Interviewer: The target is glucosamine 6-phosphate N-acetyltransferase from Marchantiales.

Target sequence: MSDDENLSEEEEAEEEEEYDGEVEQVDDEDDDEDEDLELGACLGLLSLKISEEEVEEEDTTMELGDLPHPFVVRDLEPSDFRKGHLKLLEQLTKVGDVSEEAFTKRVEEMRKLGDFHHVVVIEDVEKQAIVATATLLVELKLARNCGKVGHIEDVVVDQTVRGQRLGQRVVCHLAGLAEQLGCYKVILDCTEANAPFYEKCGFKPKELQMAQYF

Starting binder sequence: NEALERRYAAILAPGEEFFARRLERAREAKRDGDPSRYDGLDEDELEEKIARLFAKFARKLRRRLEAQ

Predicted starting complex, target first:
Amino acid sequence: MSDDENLSEEEEAEEEEEYDGEVEQVDDEDDDEDEDLELGACLGLLSLKISEEEVEEEDTTMELGDLPHPFVVRDLEPSDFRKGHLKLLEQLTKVGDVSEEAFTKRVEEMRKLGDFHHVVVIEDVEKQAIVATATLLVELKLARNCGKVGHIEDVVVDQTVRGQRLGQRVVCHLAGLAEQLGCYKVILDCTEANAPFYEKCGFKPKELQMAQYF
Amino acid sequence: NEALERRYAAILAPGEEFFARRLERAREAKRDGDPSRYDGLDEDELEEKIARLFAKFARKLRRRLEAQ
Repeated sequence: MSDDENLSEEEEAEEEEEYDGEVEQVDDEDDDEDEDLELGACLGLLSLKISEEEVEEEDTTMELGDLPHPFVVRDLEPSDFRKGHLKLLEQLTKVGDVSEEAFTKRVEEMRKLGDFHHVVVIEDVEKQAIVATATLLVELKLARNCGKVGHIEDVVVDQTVRGQRLGQRVVCHLAGLAEQLGCYKVILDCTEANAPFYEKCGFKPKELQMAQYF
Repeated sequence: NEALERRYAAILAPGEEFFARRLERAREAKRDGDPSRYDGLDEDELEEKIARLFAKFARKLRRRLEAQ
């Protein structure tokens, strides 16, 4: 009786079994890589949601998405102050002087917003460093049958890890989360220089941002 | 084994609901004249696209669970 029998016969391809199937590699879709990355984000989101609902499986925090070791996508935590979150954010915009106490308090304030405010990070677990982050805001509306709109803000990927599609992964994660939460669209603003990046994430140019500073 | 199949089923069912909702929203957008990510697809093409995405999702799920 062999544990090897149910494993060896089902998942072993038998080295092609002198494979006579002609279905190998017939899908040559131009967007396979981007589609595969999106599906990996969906898988990660659904597995995380189920883990949170099934309290008994704490070891299910293992990521099922597409991110290879050592990268893990997860929610922002107060301890991320010590993992360089603010230093990463400085690559995008001015941060100012933020103490650990202020950081922790703001993270707690964000958590009280529940499903209306999500900050996610990608951690390099070997370096214990935050290497990407992005924010999802959820806007409640009366329009569209009391619909919801997701807003993605503050996308930044550390310069030293670019080229590994971490930016696309974190954006796809938040877009998937917005869809899971029932948003009928997700929007963001970006420079013209960054538009091609967001187009790979499935966004299209629509309107101009208008800003008034005080 | 049974633990793997239980995890597979536990994630597959919400995954099926997710893609079914995606299909429903695309149909609503078409009826309402709203933009969607699947603009340009007729009903048969849309259903086929969503079914293919779910099938890929299911295969990716199984491979990841088996690699653990």

Designer: Every structure and every effect on binding discussed here is computed, not measured.

Interviewer: The first design is p.Lys49Arg, in the binder's second helix, where the lysine forms a salt bridge with target Glu35. What happens?

Designer: Predicted affinity is essentially unchanged, so the starting design remains the baseline. The binder shifts, and its Arg49 pairs with target Glu38, while its Arg22 and Arg37 lose their salt bridges to that residue. The charge pairs seem to be reshuffled without net benefit.

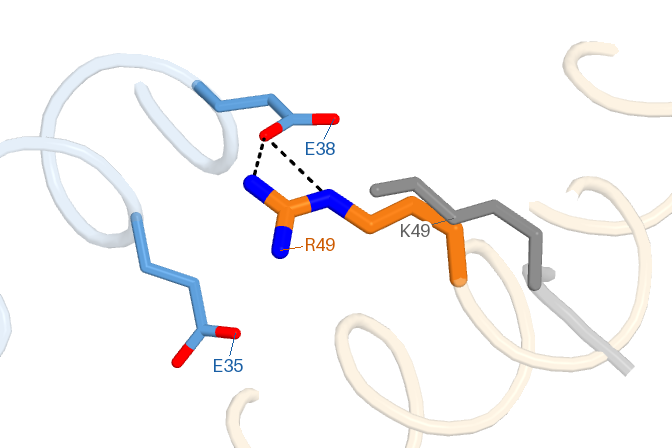
Close-up of p.Lys49Arg with target Glu35 and Glu38, showing the old side chain in gray, the new one in orange and target residues in blue. Dashes in these pictures mark polar contacts in a single prediction; the text goes by what most predictions agree on, which may be fewer bonds.

Interviewer: In the first helix, binder Phe19 rests against target Leu39. What does p.Phe19Tyr do?

Designer: It is predicted to bind more weakly, and its placement on the target is uncertain. A hydroxyl may be costly to bury beside a leucine without a hydrogen-bonding partner.

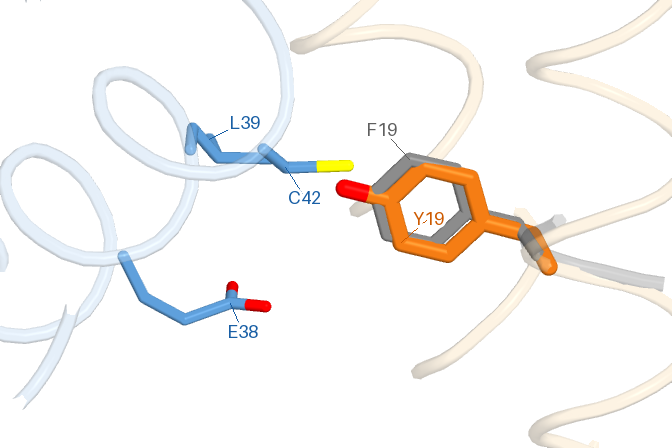
The p.Phe19Tyr site with target Glu38, Leu39 and Cys42.

Interviewer: On the same helix, Arg22 makes salt bridges with target Glu38 and Glu179. How about p.Arg22Gln?

Designer: Predicted affinity decreases sharply, and no reliable binding arrangement emerges. Glutamine is shorter and neutral, so it probably cannot replace a positive charge between these acids.

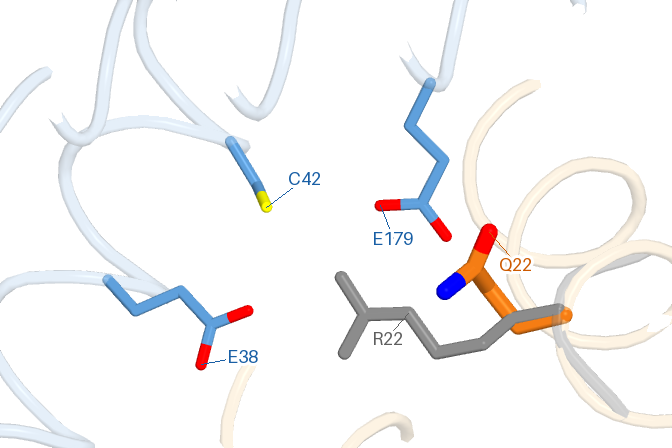
The p.Arg22Gln variant laid onto the baseline pose, with target Glu38, Cys42 and Glu179.

Interviewer: Next is p.Leu53Arg in the second helix. The leucine lies against target Glu35 and Leu39.

Designer: This design is predicted to bind much more weakly, with no dependable pose. The nearby acid might seem to invite arginine, but a long, charged side chain may fit poorly beside target Leu39 and among the binder's own positive residues.

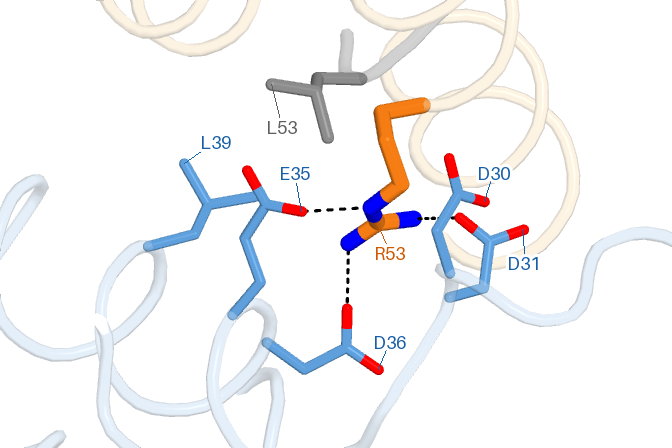
The p.Leu53Arg site with target Asp30, Asp31, Glu35, Asp36 and Leu39.

Interviewer: Further along, binder Leu61 touches target Leu43. What comes of p.Leu61Arg?

Designer: A decrease in predicted affinity, and an unsettled placement. The likely cost is trading a contact between leucines for a charge on a nonpolar surface.

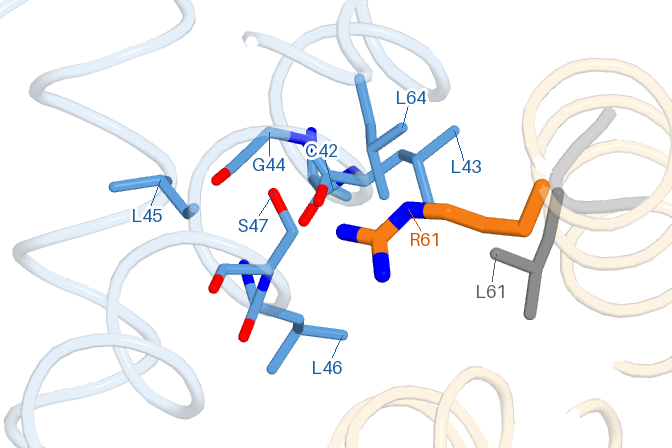
The p.Leu61Arg variant laid onto the baseline pose, with the target stretch from Cys42 to Ser47 and target Leu64.

Interviewer: Its neighbor Lys60 forms salt bridges with target Asp36 and Asp66 and lies across target Leu39, Gly40 and Leu43. What about p.Lys60Glu?

Designer: The binder is predicted to bind more weakly, and its position becomes doubtful. Glutamate could repel the aspartates, and it brings a charge close to the leucines.

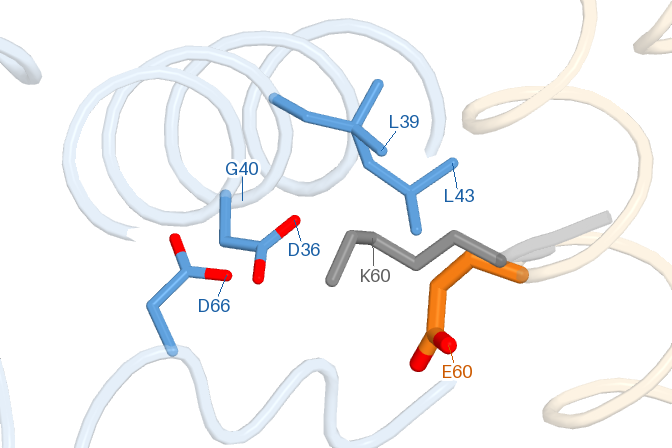
The p.Lys60Glu site with target Asp36, Leu39, Gly40, Leu43 and Asp66.

Interviewer: And p.Lys60Arg, replacing that same lysine between the aspartates and leucines?

Designer: Predicted affinity decreases here too, again without a trustworthy pose. Positive charge alone is apparently not enough, and arginine's broad tip may sit badly against the nonpolar patch.

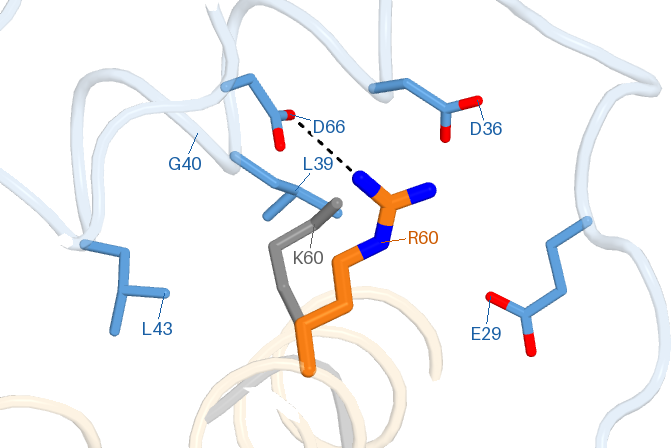
The p.Lys60Arg site with target Glu29, Asp36, Leu39, Gly40, Leu43 and Asp66.

Interviewer: Back at binder Arg22, which pairs with target Glu38 and Glu179, what does p.Arg22Asp do?

Designer: It brings a large decrease in predicted affinity and leaves the placement unresolved. Aspartate would set a negative charge near those acids. Since neutral glutamine also fares very badly, losing the arginine's salt bridges may be the main cost.

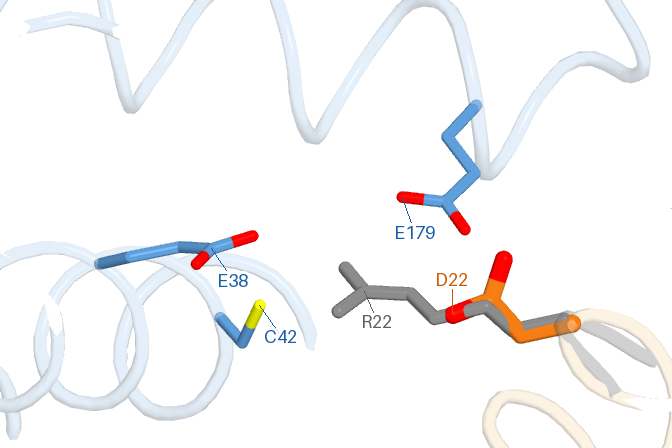
The p.Arg22Asp variant laid onto the baseline pose, with target Glu38, Cys42 and Glu179.

Interviewer: Now p.Lys60Met. The lysine still has its links to target Asp36 and Asp66 and its contacts around target Leu39 and Leu43.

Designer: This one is predicted to bind more tightly and becomes the baseline. Met60 gives up the salt bridges but stays against both target leucines. Considering glutamate and arginine as well, I infer that this spot prefers a flexible nonpolar chain to either charge. Salt bridges may repay little of the cost of pulling a charge out of water.

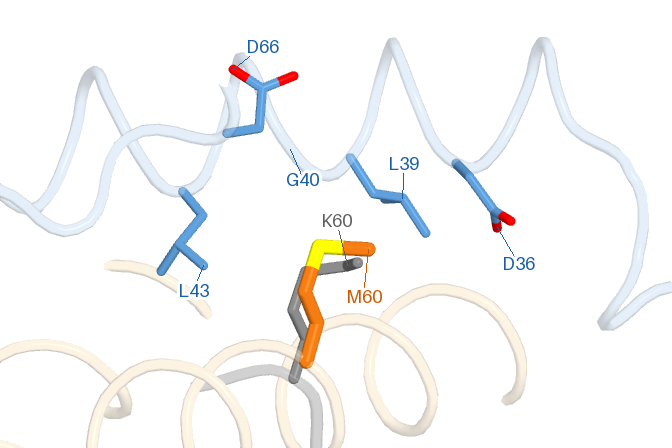
The p.Lys60Met site with target Asp36, Leu39, Gly40, Leu43 and Asp66.

Interviewer: Near the end of the second helix, binder Leu65 meets a target loop at Leu64. How does p.Leu65Ile compare?

Designer: Predicted affinity holds about steady, and the baseline keeps its leucine. Ile65 reaches the same target residue, although binder Met60 loses touch with target Leu43. Either nonpolar shape seems adequate here.

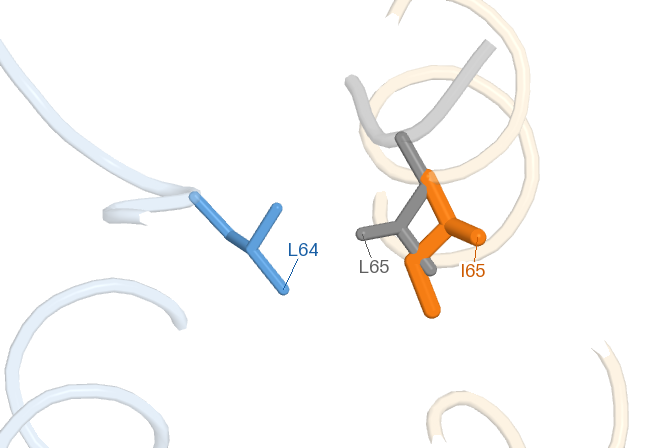
The p.Leu65Ile site with target Leu64.

Interviewer: In the first helix, Gly15 only grazes target Leu46. What is the effect of p.Gly15Ala?

Designer: Predicted affinity decreases steeply. The alanine also just brushes that leucine, but binder Phe57 loses target Leu46, and binder Met60 loses target Leu39 and Leu43. New contacts elsewhere, including binder Pro35 with target Lys204 and Lys206, do not compensate. Even a methyl group may be enough to disturb how the helices seat.

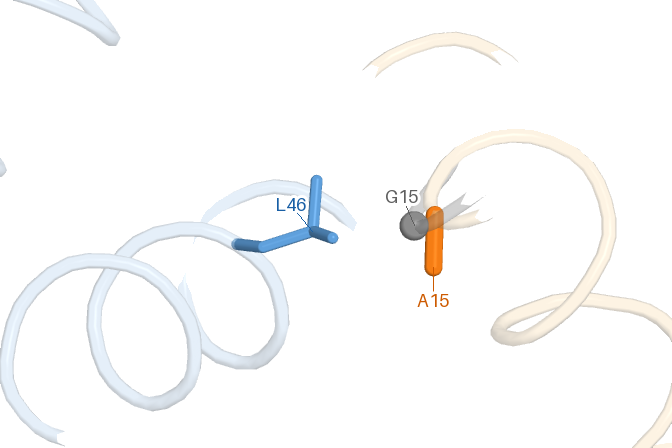
The p.Gly15Ala site with target Leu46.

Interviewer: In the second helix, Phe57 sits against target Leu43 and Leu46. What about p.Phe57Tyr?

Designer: It is predicted to bind more weakly. Tyr57 keeps those contacts and also touches target Cys42, so the contacts alone do not explain the decrease. Burying a hydroxyl in nonpolar surroundings is one possible cause.

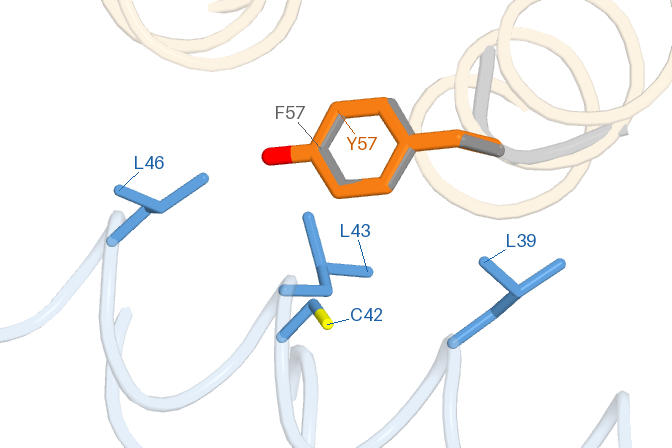
The p.Phe57Tyr site with target Leu39, Cys42, Leu43 and Leu46.

Interviewer: On that helix, Arg59 forms a salt bridge with target Asp30 in this baseline. What follows from p.Arg59Gln?

Designer: Predicted affinity decreases. Gln59 makes no consistent contact with the target, although binder Arg25 gains a hydrogen bond to the backbone of target Glu179. A positive charge probably helps beside this very acidic stretch.

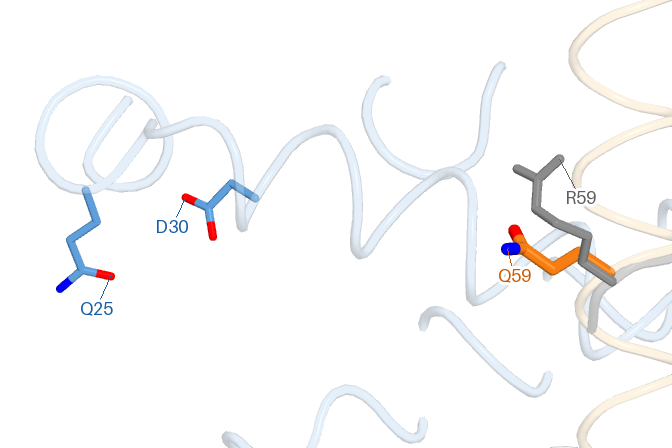
The p.Arg59Gln site with target Gln25 and Asp30.

Interviewer: Then comes p.Pro14Lys in the first helix. The proline makes only glancing contact with target Leu46 and Ile50.

Designer: Predicted affinity increases, and the mutation joins p.Lys60Met in the baseline. Lys14 lies along target Ile50 and forms a salt bridge with target Glu53. Lysine seems well suited, with a hydrocarbon stem for the isoleucine and a charged tip for the acid. Removing a proline may also steady the helix.

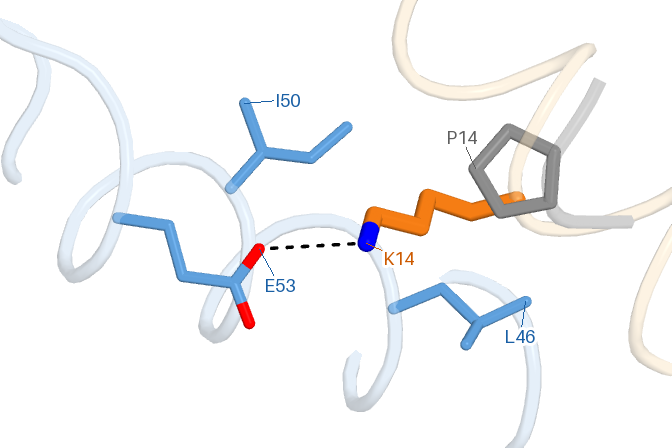
The p.Pro14Lys site with target Leu46, Ile50 and Glu53.

Interviewer: In the loop between the binder's helices, Arg37 now pairs with target Glu38 and Glu179. How does p.Arg37His fare?

Designer: It is predicted to bind far more weakly. His37 instead touches target Gly202 and hydrogen bonds to its backbone, while binder Lys49 loses its salt bridge with target Glu35. Shorter and mostly neutral, histidine probably cannot serve the acidic patch as arginine does.

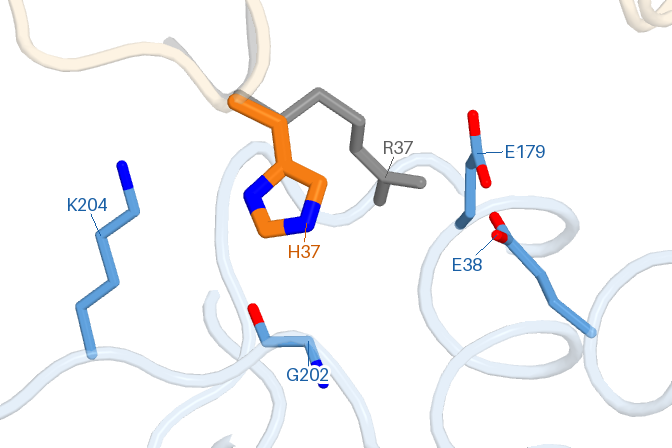
The p.Arg37His site with target Glu38, Glu179, Gly202 and Lys204.

Interviewer: What does p.Gly15Ala do with Lys14 beside it? The glycine still only skims target Leu46.

Designer: Once more, predicted affinity decreases greatly. Ala15 hardly meets that leucine, yet the binder shifts. Its Ile11 loses target Ser47 and its Leu65 loses target Leu64, while its Pro35 again reaches target Lys204 and Lys206. A similar result in both backgrounds suggests that the fit depends on having no side chain here.

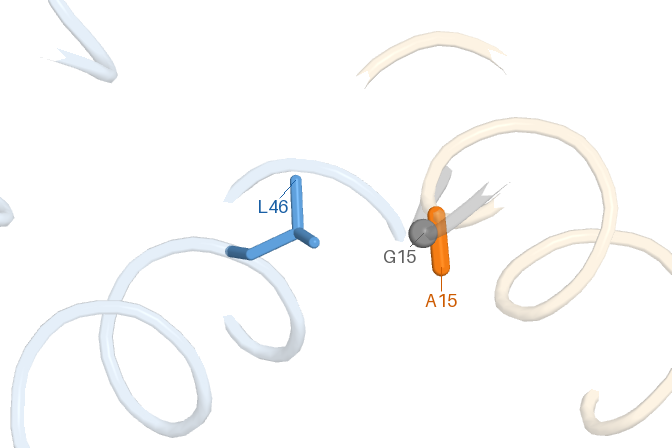
The p.Gly15Ala site in the Lys14 background, with target Leu46.

Interviewer: And p.Leu53Gln, in the second helix? In this baseline the leucine rests against target Glu35.

Designer: The design is predicted to bind more tightly, so the mutation is kept. Gln53 hydrogen bonds to target Glu35 and touches target Leu39. That apparently outweighs the losses, which are the salt bridges from binder Arg37 to target Glu38 and binder Arg52 to target Glu35, and the contact of binder Met60 with target Leu43. Glutamine may suit this border between acidic and nonpolar surface because it offers a hydrogen bond without arginine's length or charge.

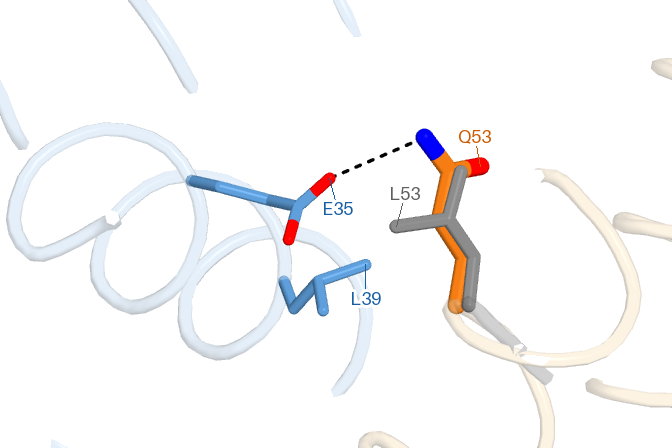
The p.Leu53Gln site with target Glu35 and Leu39.

Interviewer: Which design comes out best overall?

Designer: The one combining p.Pro14Lys, p.Leu53Gln and p.Lys60Met. It is predicted to bind much more tightly than the starting design, and its interface is modelled with confidence.

Its sequence is: NEALERRYAAILAKGEEFFARRLERAREAKRDGDPSRYDGLDEDELEEKIARQFAKFARMLRRRLEAQ

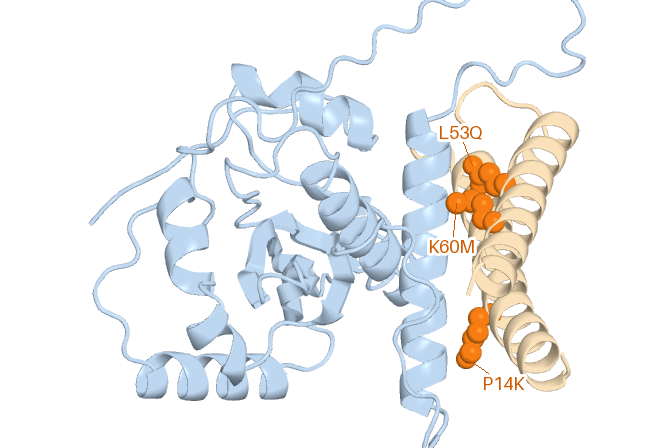
The whole final complex, with the target in pale blue, the binder in pale orange and the side chains that differ from the start as orange spheres.

Interviewer: So what does this target want from a binder?

Designer: The predictions favor nonpolar side chains over the helical face formed by target Leu39, Cys42, Leu43, Leu46 and Ile50. Binder Phe19, Phe57, Met60 and Leu61 supply them, along with Ile11 and Phe18, whose roles rest on modelled contacts alone. Binder position 15 is best left as glycine, while position 65 accepts leucine or isoleucine.

Around that face, they favor long, positive side chains that reach particular acids: binder Arg22 for target Glu38 and Glu179, binder Arg37 for target Glu179, and binder Lys14 for target Glu53. Arginine is also preferred to glutamine at binder position 59. At position 53, neutral glutamine does best, hydrogen bonding to target Glu35.

On the binder, the predictions argue against tyrosine at 19 or 57, alanine at 15, a charge at 60, arginine at 53 or 61, and giving up the arginines at 22 and 37. Although the target is acidic, positive charge is favored mainly where its tip can reach an acid while staying clear of the nonpolar face.